# Substitutions in a minibinder against a cellobiose-specific PTS IIA component

The binder covers a largely helical surface of the cellobiose-specific IIA component of the phosphotransferase system (PTS) from an unclassified Spiroplasma. This surface mixes hydrophobic side chains with polar and charged ones, and the 94-residue binder meets it mainly through the first and last of its three helices. All structures and binding outcomes here are computed, not measured.

Target sequence: MDWEAISFGIITSTASAKSNAFKAIEAAKSKDFNLSNSLIETAKSELSSARKFHMDVVAKEANKEKVEYSVLYIHAEDSLTSAEVIIQLSVQIIDIWKDKK

Starting binder: DNHPLSLSEIIREFRRIILDIFADGGNSIGSLDDALEFFRKVKEEFRKEFEDYLEEEEDDDDDDELDDLEDFFNSLDDKFSALEELLESWKDNQ

Backbone model:
Amino acid sequence: MDWEAISFGIITSTASAKSNAFKAIEAAKSKDFNLSNSLIETAKSELSSARKFHMDVVAKEANKEKVEYSVLYIHAEDSLTSAEVIIQLSVQIIDIWKDKK
Amino acid sequence: DNHPLSLSEIIREFRRIILDIFADGGNSIGSLDDALEFFRKVKEEFRKEFEDYLEEEEDDDDDDELDDLEDFFNSLDDKFSALEELLESWKDNQ
Repeated sequence: MDWEAISFGIITSTASAKSNAFKAIEAAKSKDFNLSNSLIETAKSELSSARKFHMDVVAKEANKEKVEYSVLYIHAEDSLTSAEVIIQLSVQIIDIWKDKK
Repeated sequence: DNHPLSLSEIIREFRRIILDIFADGGNSIGSLDDALEFFRKVKEEFRKEFEDYLEEEEDDDDDDELDDLEDFFNSLDDKFSALEELLESWKDNQ
């Protein structure tokens, strides 16, 4: 299993997820809730893909494989963490705009 | 000392802490002010957990791992600060 490819998979999927979550918020602010819902579902799907790549990292560590490219892995971990937070916040923020009178 | 965690295990532990905070408090967000206040609490609790870890490890034998953890913290803190600025921008346009 290519450790570097797994880390880049996490990074690219989370970058796209974050971008789509921010776009979903902007769509909700503009009251385009159909677009907002589509974008947030895309972001959730991309986060799910990043989690699958991350599970491959967890499996490598459980099998005592060397952790390669620690700088790249740190970046992958912080990208996954921030994407998790951003998407959870984005769902709540979108709900705020939906309820705005 | 006699149970050292790998760098990736430490990072995953910090991620778990952040996500647990969101699981405890994320459903109470009813306004952009609430979201901003909640996000600031997440940053503060994360920093406190990281600082507590550093105090336990301050005389540790691997400065390179501590530098990598600081890089993780700083990179994540930068991303959270960018999100905080965006939330403030949305609040100002309310």

Each mutant is built on, and compared with, the incumbent, the best design so far. Substitutions always refer to the binder.

## 1. S31T/L32F

Binder loop residue S31 grazes target I96, and L32 in helix 2 rests on target I93, I96 and W97. The predicted effect of S31T/L32F is stronger binding, and both substitutions are kept. The partners stay the same. The larger phenylalanine may fill this hydrophobic patch better, although its effect cannot be separated from the threonine's.

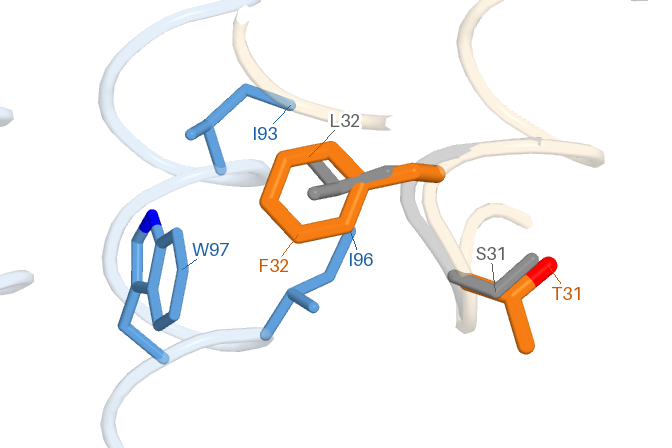
S31T/L32F beside target I93, I96 and W97, with old side chains gray, new ones orange and target residues blue. In every panel, a dashed line is a polar contact in that particular model; only those that persist from model to model count as bonds in the text.

## 2. L7Y/A82I/Q94S

Binder L7 in helix 1 lies against target Y69, A82 in helix 3 has no steady partner, and terminal Q94 touches target W97. Together, the substitutions are predicted to hurt binding severely and are discarded. The mutant cannot be placed reliably on the target. Crowding by tyrosine near target Y69 is one possible cause.

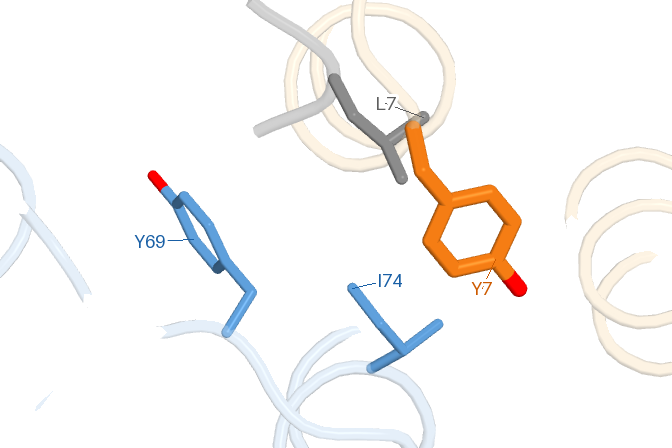
L7Y beside target Y69 and I74.

## 3. K79D

Binder K79 in helix 3 forms a salt bridge with target D78 and touches target S82. When K79D is introduced, the modelled complex is weaker, so the incumbent stands. No dependable pose emerges. In this background, trading attraction to target D78 for repulsion plausibly explains the loss.

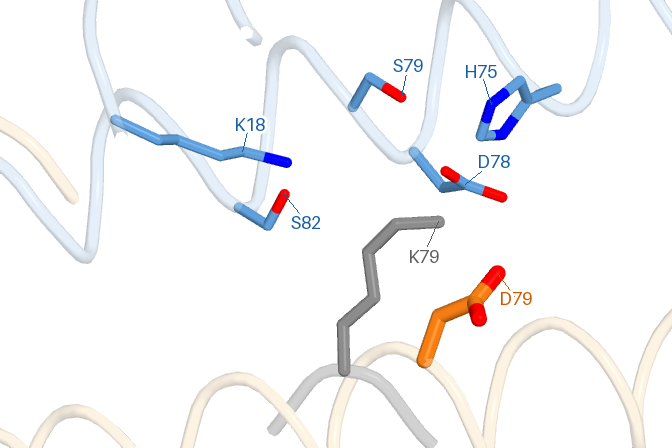
K79D overlaid on the incumbent's pose, near target K18, D78 and S82.

## 4. N2S/W90N/N93D

Binder N2 makes no lasting contact. In helix 3, W90 sits against target F22, I25 and I93, while N93 brushes target K29 and W97. This mutant is expected to be far less able to bind and is dropped. Its placement is uncertain, and losing the tryptophan's broad nonpolar surface may contribute.

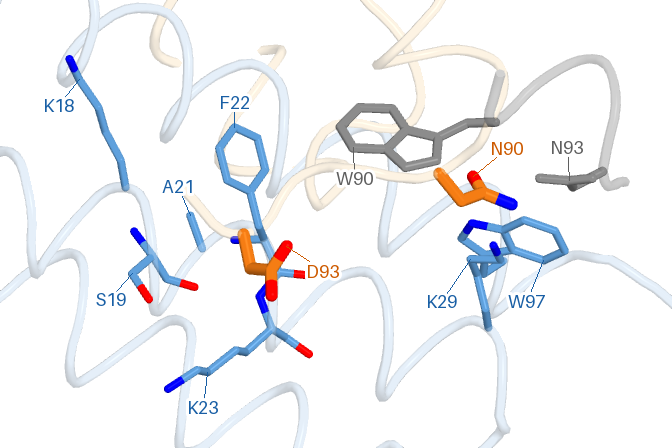
W90N/N93D overlaid on the incumbent's pose, near target F22, K29 and W97.

## 5. D68N/W90N

Binder D68 in helix 3 touches target I74, and W90 covers target F22, I25 and I93. Against the incumbent, the computed outcome is strongly negative, and neither substitution is kept. Again the pose is unresolved. W90N is shared with mutant 4, suggesting that this incumbent relies on the tryptophan.

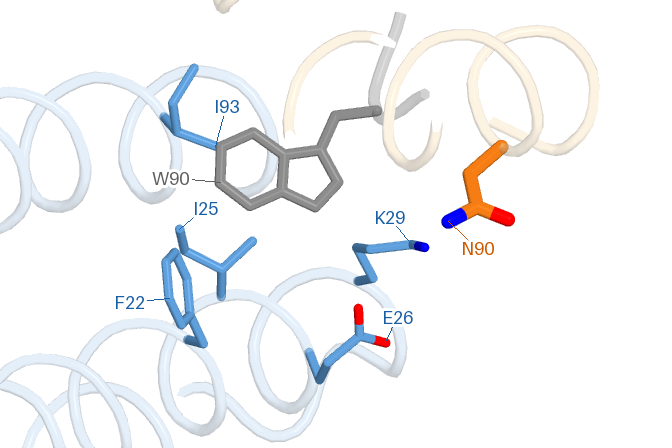
W90N overlaid on the incumbent's pose, near target F22, I25 and I93.

## 6. S8R/E9W/I29A

Binder S8 in helix 1 hydrogen-bonds to target E61 and, through a backbone contact, to target Y69. Binder E9 has no steady partner, and loop residue I29 touches target Q92. The change sharply hurts predicted binding and is rejected. No trustworthy complex results. Arginine may be too long for the serine's site, though the other substitutions could also contribute.

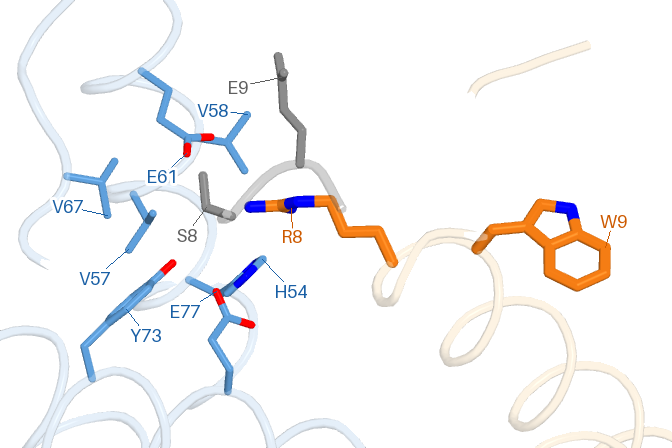
S8R/E9W overlaid on the incumbent's pose, near target V58, E61 and Y73.

## 7. I11N/L87W/Q94Y

Binder I11 in helix 1 leans on target E77, L87 in helix 3 on target L89 and I93, and Q94 on target W97. The expected effect is much weaker binding, so the incumbent remains. The model finds no convincing arrangement. Asparagine may give up useful packing, while tryptophan may overfill the leucine's space.

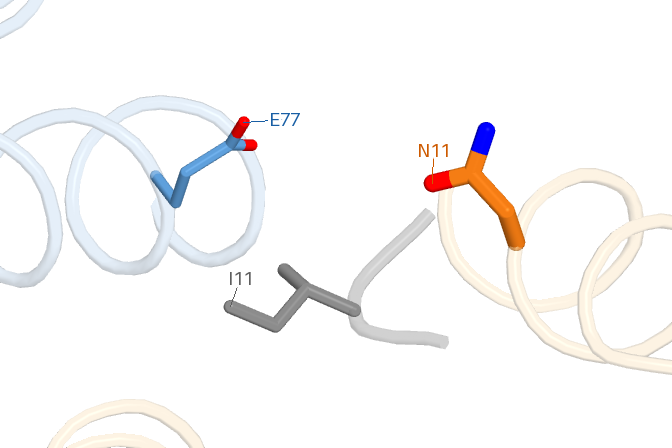
I11N overlaid on the incumbent's pose, beside target E77.

## 8. G26L/D68N/Q94S

Binder G26, at the end of helix 1, only skims target Q92. Binder D68 touches target I74, and Q94 touches target W97. This combination is predicted to help binding and becomes the incumbent.

Binder L26 now lies against target Q88 and Q92, whereas N68 loses steady contact and S94 merely grazes target W97 and K100. The surface added by leucine is the likeliest benefit. Acceptance of D68N and Q94S also shifts suspicion in mutants 2 and 5 toward their other substitutions.

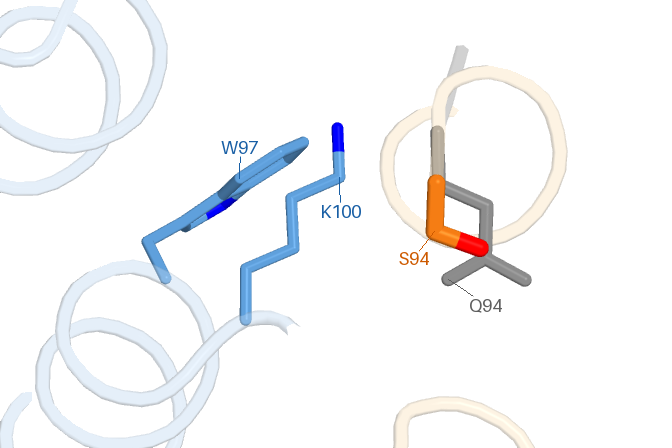
Q94S beside target W97 and K100.

## 9. I29V/E65D/L86V

Binder I29 lightly touches target L89, Q92 and I96. In helix 3, E65 has no steady partner and L86 meets target F22. With these substitutions, the modelled complex is tighter, and all are carried forward.

Binder V29 and L26 gain backbone hydrogen bonds with target Q92. Binder V86 keeps its partner and D65 still has none, while some packing is lost elsewhere. The smaller valine may let the loop settle closer.

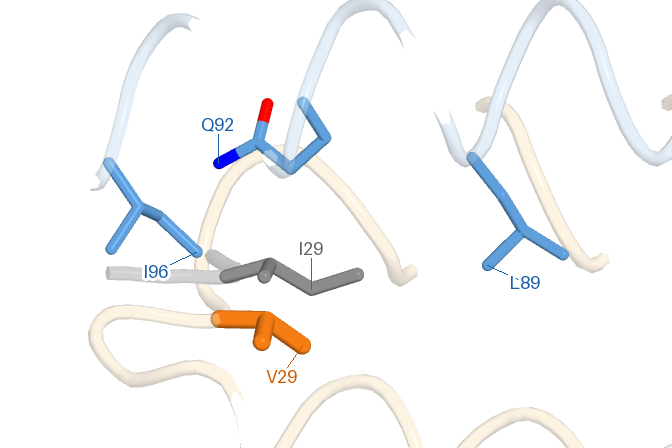
I29V beside target L89, Q92 and I96.

## 10. S75G

Binder S75 in helix 3 hydrogen-bonds to target D78. The S75G mutant is expected to be better able to bind and replaces the incumbent.

Glycine gives up that bond and scarcely reaches target D78. Binder L19, N68 and F72 gain packing on target V85, I74 and T81, respectively, as other contacts lapse. Removing the side chain may let the helices seat better, outweighing the lost bond.

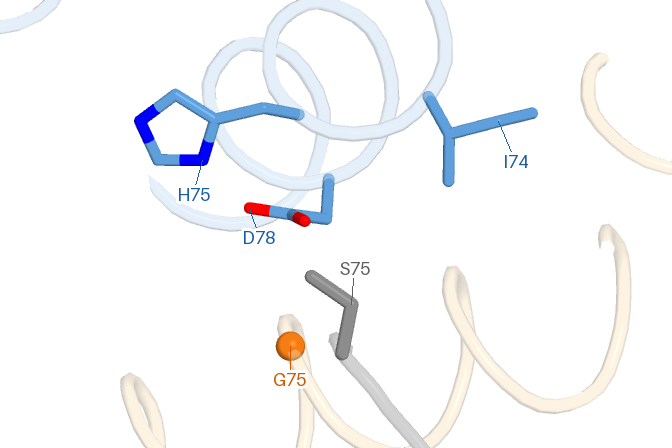
S75G beside target I74, H75 and D78.

## 11. S8A/F72H

Binder S8 bonds to target E61 and Y69, while F72 in helix 3 spans target E77, D78 and T81. The computed outcome is strongly negative for binding, and the pair is discarded.

Alanine retains the contacts with target Y69 but cannot hydrogen-bond to target E61. Histidine bonds to target D78 and shifts from target T81 toward I74, and binder R15 loses hydrogen bonds to target H54 and T81. The new bond apparently fails to repay these losses.

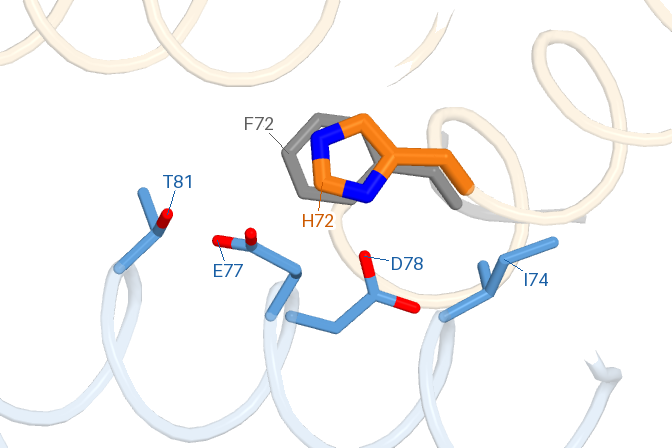
F72H beside target I74, E77, D78 and T81.

## 12. E56D

Binder E56 in helix 2 has no steady contact with the target. The change is roughly neutral for predicted binding and is not kept. Aspartate preserves the charge and likewise finds no partner, which probably explains the result.

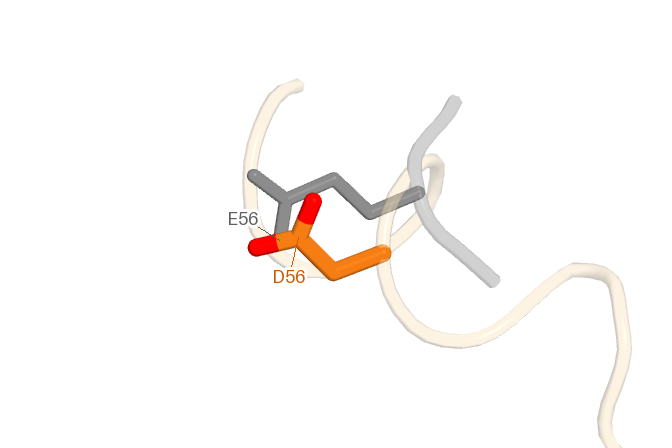
E56D, with no target residue close enough to draw.

## 13. R15N/W90N/N93D

Binder R15 in helix 1 forms a salt bridge with target E77, hydrogen-bonds to target H54 and T81, and touches target L80. Binder W90 now contacts target F22, I25, E26 and K29, and N93 has no steady partner. The predicted effect is far weaker binding, and the incumbent stays. The pose is unreliable. Asparagine lacks arginine's reach and charge, but W90N and N93D confound that explanation.

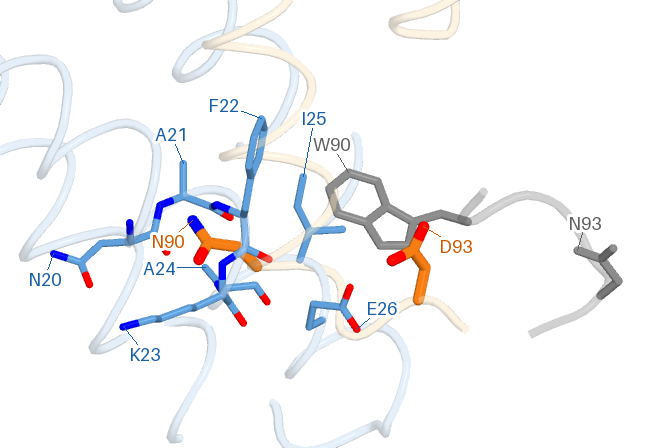
W90N/N93D overlaid on the incumbent's pose, near target F22, I25 and E26.

## 14. G30K/K79D/W90N

Binder loop residue G30 grazes target I96, K79 pairs with target D78, and W90 lies against target F22, I25 and E26. These substitutions are predicted to help binding, and all are adopted.

Binder D79 forms a salt bridge with target K18 and a hydrogen bond with target S82, despite the like charge of target D78 nearby. Binder N90 hydrogen-bonds to target W97, while K30 still only brushes target I96. K79D and W90N both appeared in earlier unfavorable mutants, so their value seems to depend on each other, on G30K or on the substitutions accumulated since.

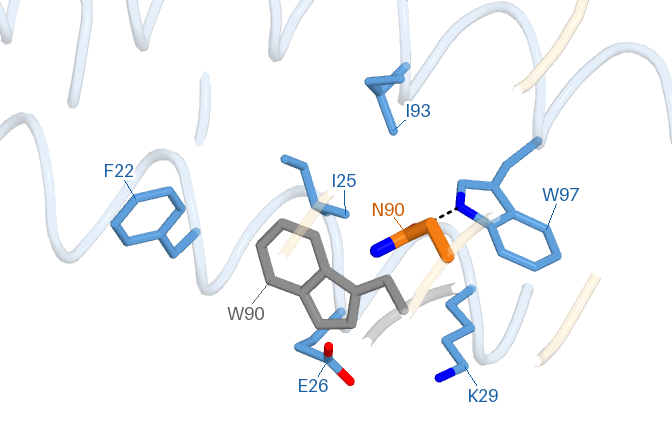
W90N among target F22, I25, E26 and W97.

## 15. S8K/L83M/S94V

Binder S8 bonds to target E61 and Y69, L83 in helix 3 rests on target I86 and L89, and S94 skims target W97 and K100. When the substitutions are introduced, the modelled complex is much weaker, and they are rejected.

Lysine gains a salt bridge with target E61, but binder positions 7 and 8 lose their backbone bonds with target Y69. Methionine additionally reaches target F22, and valine only grazes target K100. Every mutant replacing binder S8 fares badly, suggesting that both small size and a hydroxyl matter, although none isolates it.

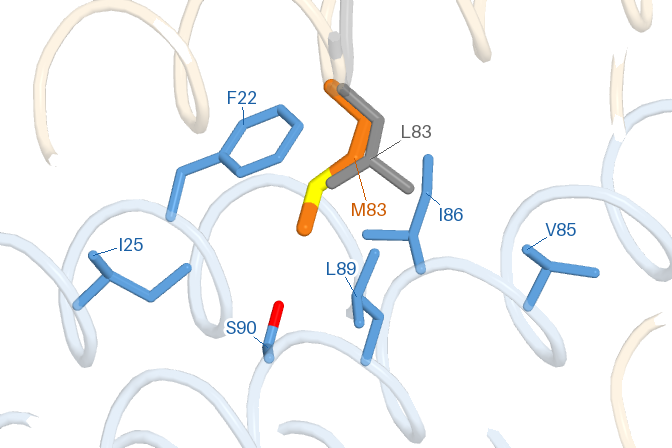
L83M beside target F22, I86 and L89.

## 16. L7Y/D52K/N93D

Binder L7 meets target Y69 through packing and a backbone hydrogen bond. Binder D52 in helix 2 has no steady partner, and N93 touches target K29. This mutant is expected to be much less able to bind and is discarded.

Binder D93 gains a salt bridge with target K29, and K52 remains unpaired. Tyrosine reaches target I74, but the backbone bonds from binder positions 7 and 8 to target Y69 disappear. As in mutant 2, the bulky ring may displace the start of helix 1.

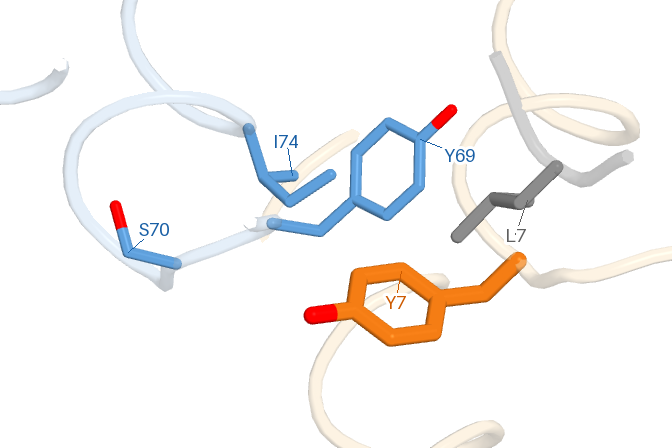
L7Y beside target Y69, S70 and I74.

## What the target favors

Mutant 14 is the best design overall, with a confidently modelled interface and far stronger predicted binding than the starting binder.

Final binder: DNHPLSLSEIIREFRRIILDIFADGLNSVKTFDDALEFFRKVKEEFRKEFEDYLEEEEDDDDDDDLDNLEDFFNGLDDDFSALEEVLESNKDNS

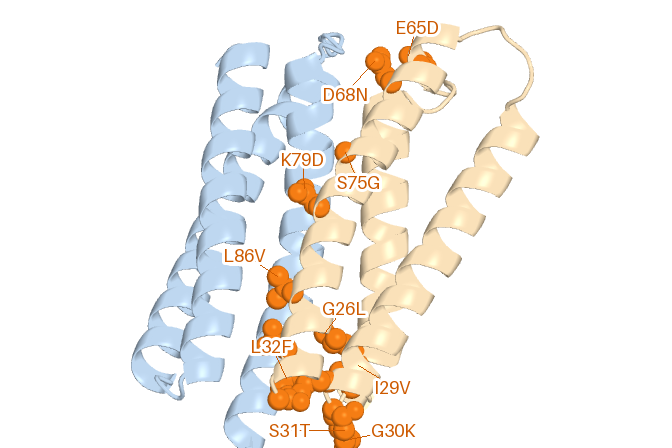
The final complex, with the target pale blue, the binder pale orange and side chains that differ from the start as orange spheres.

The predictions favor hydrophobic coverage of target V85, I86, L89, I93, I96 and W97, supplied by binder F22, F32, F39, F80, L83 and L87. They also favor leucine at binder position 26 and valine at 29 against target Q92, phenylalanine at 72 over target E77 and T81, and glycine at 75 beside target D78.

The favored polar anchors are binder S8 and R12 at target E61, R15 at target E77 and T81, and the backbone bonds with target Y69. Aspartate at binder position 79 and asparagine at 90 are supported only in the final combination.

The predictions argue against enlarging binder L7, replacing S8 or shortening R15, although these changes are tested only alongside others. They also discourage pursuing a new salt bridge at the expense of the bonds with target Y69.